# Side-chain swaps in a minibinder against a GUN4 domain protein

Target, a GUN4 domain-containing protein from Limnospira fusiformis: MADTTIVSSSGFLYTELDRLLKSGNWKAADEETAKMMLAVAGKTSRRYLDDDDIKNFPGEDLRIIDGLWVKHSRGRFGFSVQKQIYINCGGLPVGNYPGDTAWCQFCDEVAWRYNGDYVVWSDCTFSATAPRGHLPSYTGHYSTFTSLLSRTDLLTFNI

Starting minibinder, 64 residues: MSEEEIEEIARLYEEFKEENPHLFKLIEPPGYEDMSDEDKEEYRAAHRKYIFEQFKEYVKEKRQ

Folding the sequences together gives this model.
Amino acid sequence: MADTTIVSSSGFLYTELDRLLKSGNWKAADEETAKMMLAVAGKTSRRYLDDDDIKNFPGEDLRIIDGLWVKHSRGRFGFSVQKQIYINCGGLPVGNYPGDTAWCQFCDEVAWRYNGDYVVWSDCTFSATAPRGHLPSYTGHYSTFTSLLSRTDLLTFNI
Amino acid sequence: MSEEEIEEIARLYEEFKEENPHLFKLIEPPGYEDMSDEDKEEYRAAHRKYIFEQFKEYVKEKRQ
Repeated sequence: MADTTIVSSSGFLYTELDRLLKSGNWKAADEETAKMMLAVAGKTSRRYLDDDDIKNFPGEDLRIIDGLWVKHSRGRFGFSVQKQIYINCGGLPVGNYPGDTAWCQFCDEVAWRYNGDYVVWSDCTFSATAPRGHLPSYTGHYSTFTSLLSRTDLLTFNI
Repeated sequence: MSEEEIEEIARLYEEFKEENPHLFKLIEPPGYEDMSDEDKEEYRAAHRKYIFEQFKEYVKEKRQ
């Protein structure tokens, strides 16, 4: 029996995300990640999560999403991978916006910035050749993505 | 709040903006251009709220 049914205790199914990542369909997996996070937060009528949504996001669902990205990318992608890079760039392990210096260094490292400007989503590299931590994208679905990277539970995932 | 405190907060806000111009850049989500004007304003307001929360922490840090 295939291990393709992944369900959070809240009843959210990650089977489609698992399938997309397994097949290397990185662009669709990124879109599915955003869709699932909006659904989990109860924000399906919007196209973004705000700071409160991110701070209140269930740790179990976040762990499942991250684990699938890490597993199928062999440790190249995932929120936990991004957290490690973020801290190495001077990002705070908890709390607040770390200042433009650290944030911009992180974005440059993961290729979310190019020549001082944010890369728009359509120009992201949806490929296994993308820089470490490039995916999942910062797409603005997380208008306060630094709050996501400041979650302490990311330090406990897949280490 | 005293007039002197108001002036201090205003100075700190200008310093905060000068130190963090990239924080003030709006990150557009996929499909932003297709959002209604109301939804776009709600999104921009969420961004302003985030900036304000970061500014409050900045002020606390400056005051020790």

The binder meets the site with a long loop and its second helix. The loop passes target Tyr97, Asp100, Tyr118, Trp121 and Arg47, while the helix lies along target Tyr48, Asp52 and Thr146. All structures and binding effects here are computed, not measured. Each design makes swaps in the current lead, initially the starting binder, and is compared with it.

## The loop at target Tyr97 and the second helix

Once Leu23Ser is made, the binder is predicted to grip the target far more loosely. Binder Leu23 rests against target Tyr97 and hydrogen-bonds through its backbone to Asp100. With small, polar serine no reliable binding mode emerges, suggesting that the leucine's nonpolar contact anchors the loop.

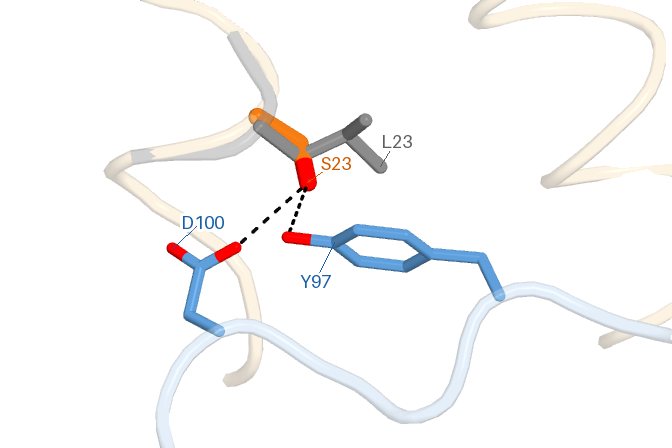
Leu23Ser beside target Tyr97 and Asp100, with the old side chain gray, the new one orange and target residues blue. These views use one predicted model apiece and draw its polar contacts as dashes; the text goes by what most predictions agree on, which may be fewer bonds.

Ser36Thr with Tyr43Phe registers as a possible neutral change in predicted affinity. Binder position 36 makes no lasting target contact either way. Phe43 keeps the tyrosine's contact with target Tyr48 and also meets His141, so the hydroxyl seems dispensable here. Neither swap is kept.

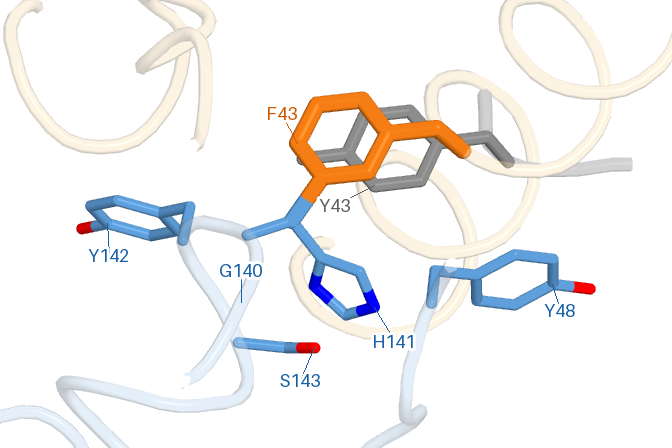
Tyr43Phe among target Tyr48, His141 and Tyr142.

Bearing Glu42Asn and Gln54Phe, the binder is expected to bind less strongly. Binder Asn42 only grazes target Tyr48, losing the glutamate's backbone hydrogen bond. Phe54 lies against target Asn96 and Tyr97 but cannot reproduce the glutamine's hydrogen bond to the Tyr97 backbone. Either loss could contribute.

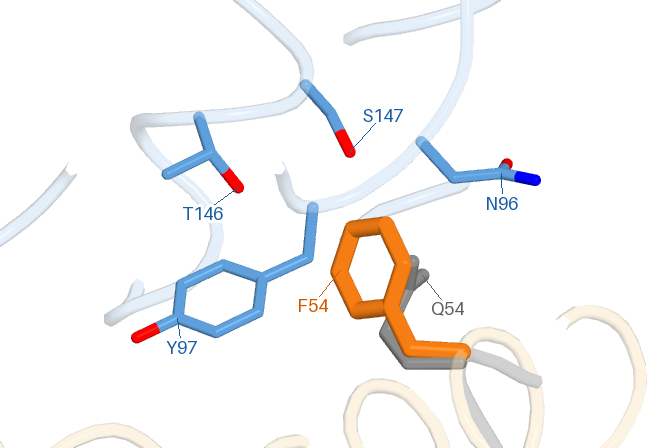
Gln54Phe near target Asn96 and Tyr97.

With Leu23Asp and Tyr50Val, the predicted grip is much looser, and the binder has no dependable placement. Aspartate would put negative charge near target Asp100 in place of the contact with Tyr97. Valine lacks the reach and hydroxyl with which binder Tyr50 touches target Asp51 and bonds to Thr146.

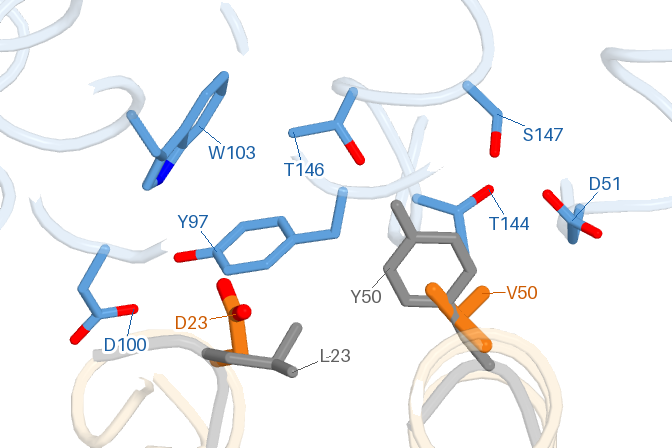
Tyr50Val and Leu23Asp laid onto the earlier design's pose, near target Asp51, Tyr97, Asp100 and Thr146.

## Around target Arg47 and Trp121

Asp39Glu with Glu42Asn is flagged as a possible gain in predicted affinity, and this design becomes the current lead. The contacts do not explain it. Binder position 39 goes from brushing target Tyr48 to having no stable partner, and Asn42 again gives up the backbone bond to Tyr48. Since Asn42 is tolerated here, Phe54 is the likelier cause of the earlier loss.

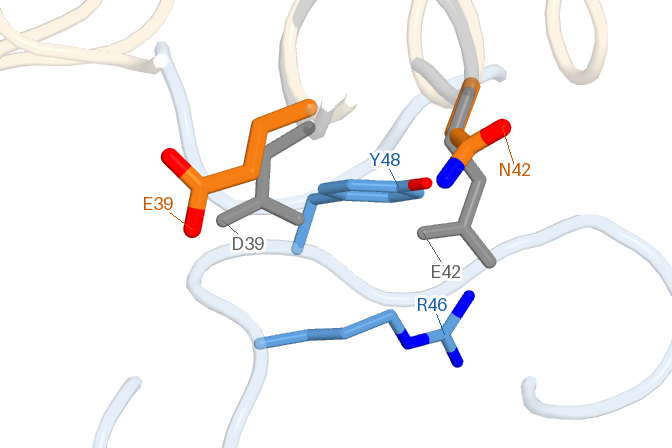
Glu42Asn and Asp39Glu near target Arg46 and Tyr48.

Carrying Pro30Arg and Met35Phe, the binder is predicted to bind more strongly, and both swaps enter the current lead. Binder Arg30 stays against target Trp121 and trades His141 for Glu31. Phe35 extends the methionine's contact with target Arg47 to Tyr48, both good partners for an aromatic ring.

Target Arg47 also gains a salt bridge with binder Glu39 and a hydrogen bond with the binder's Asp34 backbone, although the bridge from binder Lys25 to target Asp117 disappears. Neither swap can be credited alone.

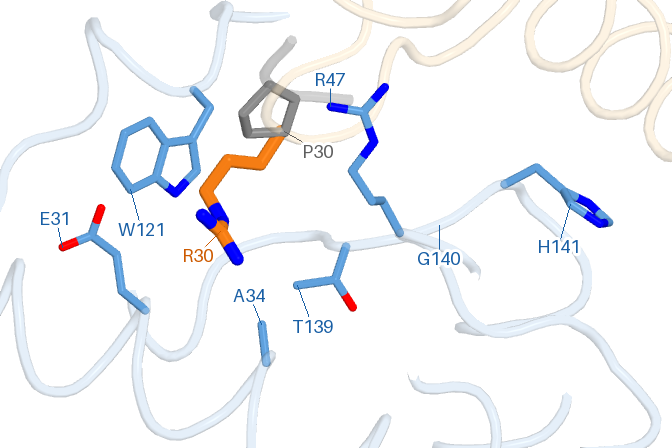
Pro30Arg with target Glu31, Trp121 and His141.

Once Leu23Val and Glu39Met are made, the modelled grip loosens. The shorter Val23 still touches target Tyr97 but loses Tyr142, which the leucine now reaches, and the backbone bond to Asp100. Uncharged Met39 lies against target Arg47 without a salt bridge, and binder Asp34 loses its bond to that arginine.

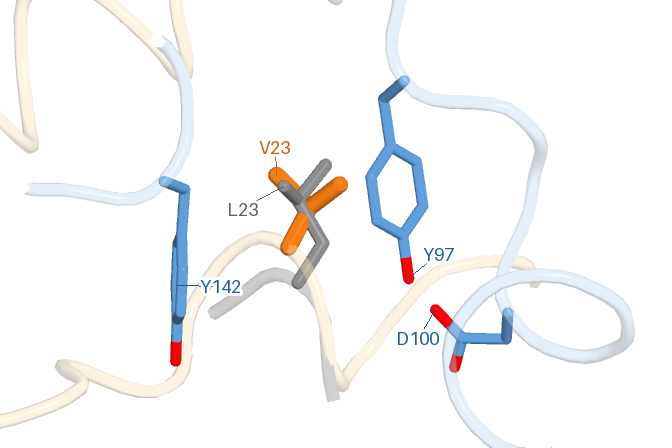
Leu23Val beside target Tyr97, Asp100 and Tyr142.

## The loop between target Asp100 and Trp121

His22Trp is flagged as a possible gain in computed affinity and joins the current lead. The histidine's side-chain hydrogen bonds to target Asp100 and Arg113 are lost. Tryptophan keeps contact with Asp100 and Cys104, spreads across Arg113, Gly116, Asp117 and Tyr118, and adds a backbone bond to Tyr118.

Binder Lys25 also regains its salt bridge with target Asp117. The larger ring's coverage probably outweighs the lost polar bonds.

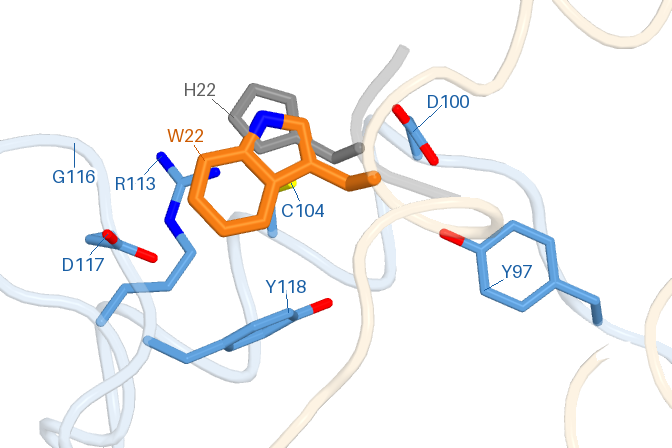
His22Trp among target Asp100, Cys104, Arg113, Asp117 and Tyr118.

Bearing Pro21Ala, the binder binds with essentially unchanged predicted strength, and the swap is not kept. Proline scarcely reaches target Asp100, whereas alanine, which has a free backbone NH, hydrogen-bonds to it. Binder Asn20 and Leu23 lose their own bonds to Asp100, so bonding appears mostly redistributed.

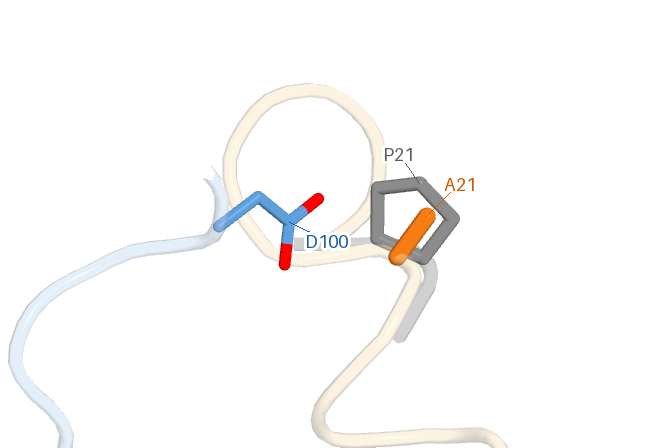
Pro21Ala next to target Asp100.

With Leu23Phe and Arg30Tyr, the binder is expected to hold the target more loosely. Phe23 retains target Tyr97 and the backbone bond to Asp100 but misses Tyr142, perhaps because a flat ring fits less well. Tyr30 keeps target Trp121 and adds a hydrogen bond to Glu31, which does not rescue the pair.

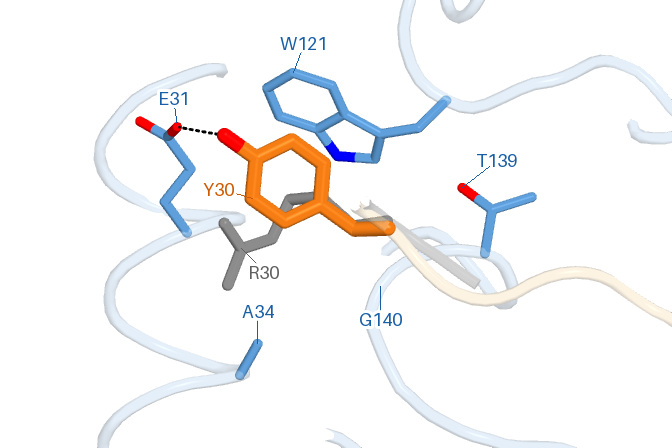
Arg30Tyr near target Glu31 and Trp121.

Leu23Glu with Lys49Glu is flagged for a large possible loss of predicted affinity. Glu23 keeps the leucine's partners and adds hydrogen bonds to target Tyr97 and Tyr142, but brings negative charge close to Asp100. Glu49 loses the lysine's salt bridge with target Asp52. Repulsion at either acidic site could be responsible.

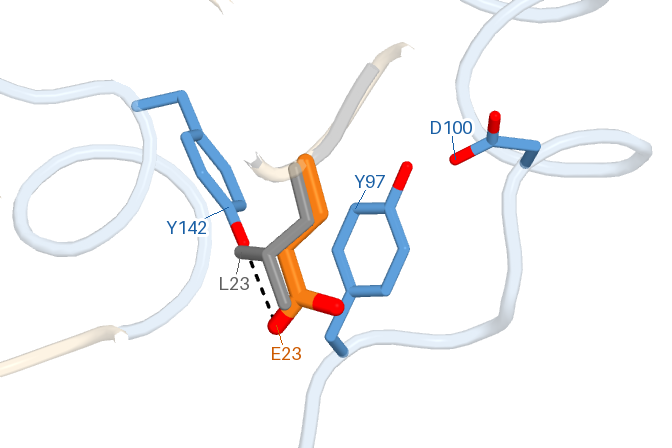
Leu23Glu beside target Tyr97, Asp100 and Tyr142.

## The target Arg47 patch

Bearing Phe35Leu, the binder is predicted to bind less strongly. Leucine still meets target Arg47 but no longer Tyr48, and binder Asp34 loses its backbone bond to Arg47. This isolated swap suggests that the aromatic ring bridges the patch better than an aliphatic side chain.

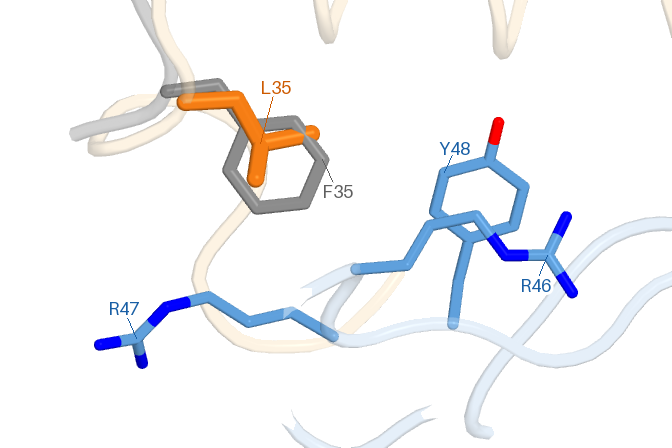
Phe35Leu near target Arg47 and Tyr48.

Once Glu19Asp and Glu39Arg are made, the predicted grip is far looser, with no settled binding mode. Binder Glu19, in the first helix, has only a glancing contact with target Asp100 to lose. Arg39 would replace the salt bridge to target Arg47 with like charges, making it the more plausible cause.

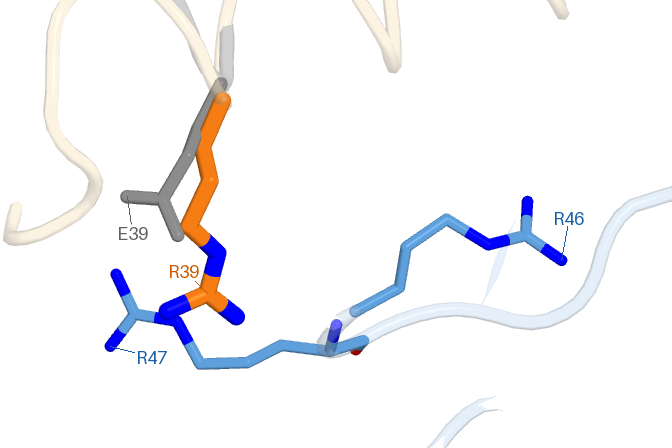
Glu39Arg laid onto the earlier design's pose, near target Arg46 and Arg47.

Glu28Gly with Glu39His registers as a large possible loss of computed affinity, again without a reliable placement. Histidine removes the negative charge that pairs with target Arg47. Binder Glu28 has no persistent target contact, but glycine could make the loop too flexible.

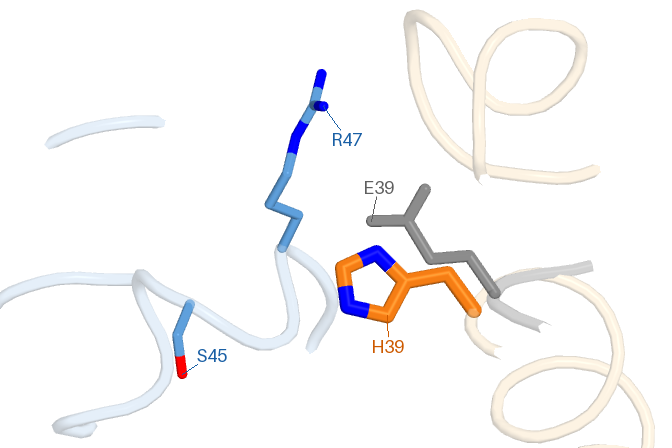
Glu39His near target Ser45 and Arg47.

## Binder loop positions 20 to 30

Carrying Asn20Gly and Arg30Pro, the binder is expected to bind less strongly. Glycine loses the asparagine's contact with target Tyr97 and its hydrogen bond to the Asp100 backbone, while binder Leu23 shifts its backbone bond from Asp100 to Tyr97. Pro30 still meets target Trp121, so the visible losses center on position 20.

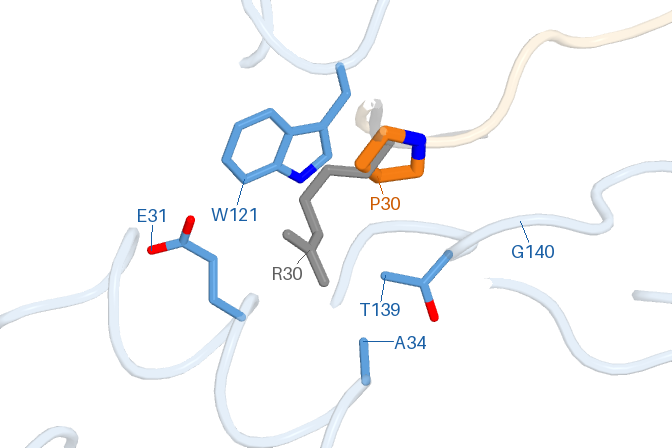
Arg30Pro near target Glu31 and Trp121.

Once Ile27Val is made, the modelled grip is about as tight as the current lead's. Valine touches the same target residues, Tyr118, Tyr138 and Tyr142, although binder Trp22 and Leu23 lose contacts with Tyr142. Either branched side chain seems adequate, and Ile27 stays.

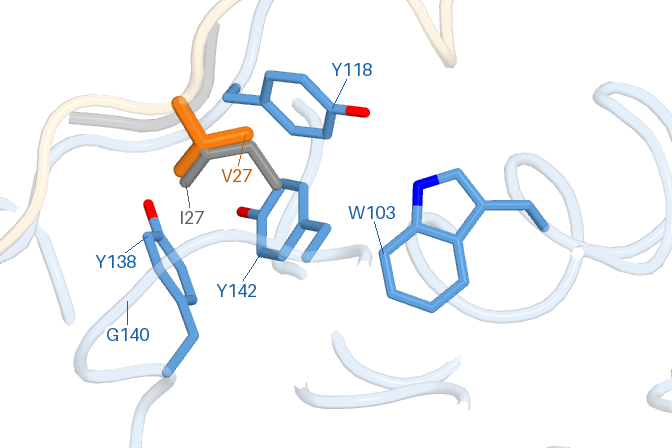
Ile27Val among target Tyr118, Tyr138 and Tyr142.

Arg30Gln is flagged as possibly neutral for predicted affinity and is not kept. Glutamine lies against target Trp121, as arginine does, and also touches Glu31. A positive charge therefore appears unnecessary here.

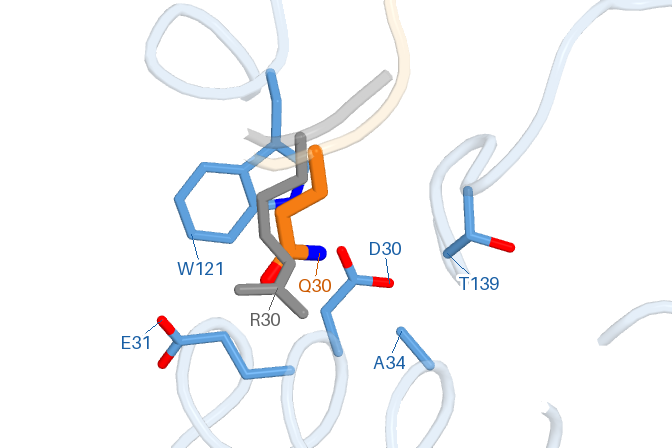
Arg30Gln with target Glu31 and Trp121.

## What the target favors

The best design combines His22Trp, Pro30Arg, Met35Phe, Asp39Glu and Glu42Asn. It is predicted to bind far more strongly than the starting binder, with a confidently modelled interface.

Its sequence: MSEEEIEEIARLYEEFKEENPWLFKLIEPRGYEDFSDEEKENYRAAHRKYIFEQFKEYVKEKRQ

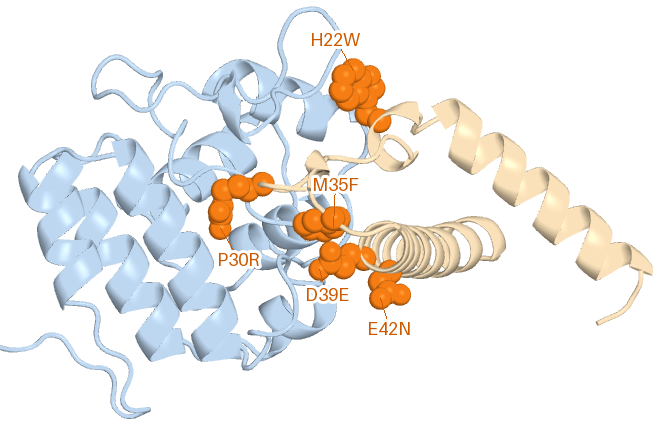
The whole final complex, with the target pale blue, the binder pale orange and side chains that differ from the start as orange spheres.

The predictions favor nonpolar anchors in the binder loop. These are tryptophan at 22 across the target surface from Asp100 to Tyr118, leucine at 23 against Tyr97 and Tyr142, isoleucine or valine at 27 among the target's tyrosines, and phenylalanine at 35 over Arg47 and Tyr48. Position 30 accepts arginine or glutamine against target Trp121.

They also favor complementary charges, with binder Glu39 facing target Arg47 and binder Lys49 facing target Asp52, and retention of the hydrogen-bonding binder residues Asn20, Tyr50 and Gln54. The evidence for these is less direct, because each was changed only alongside another swap.

The predictions argue against replacing Leu23, especially with a small polar or acidic residue, against losing the ring at 35, and against placing like charges opposite target Arg47 or Asp52.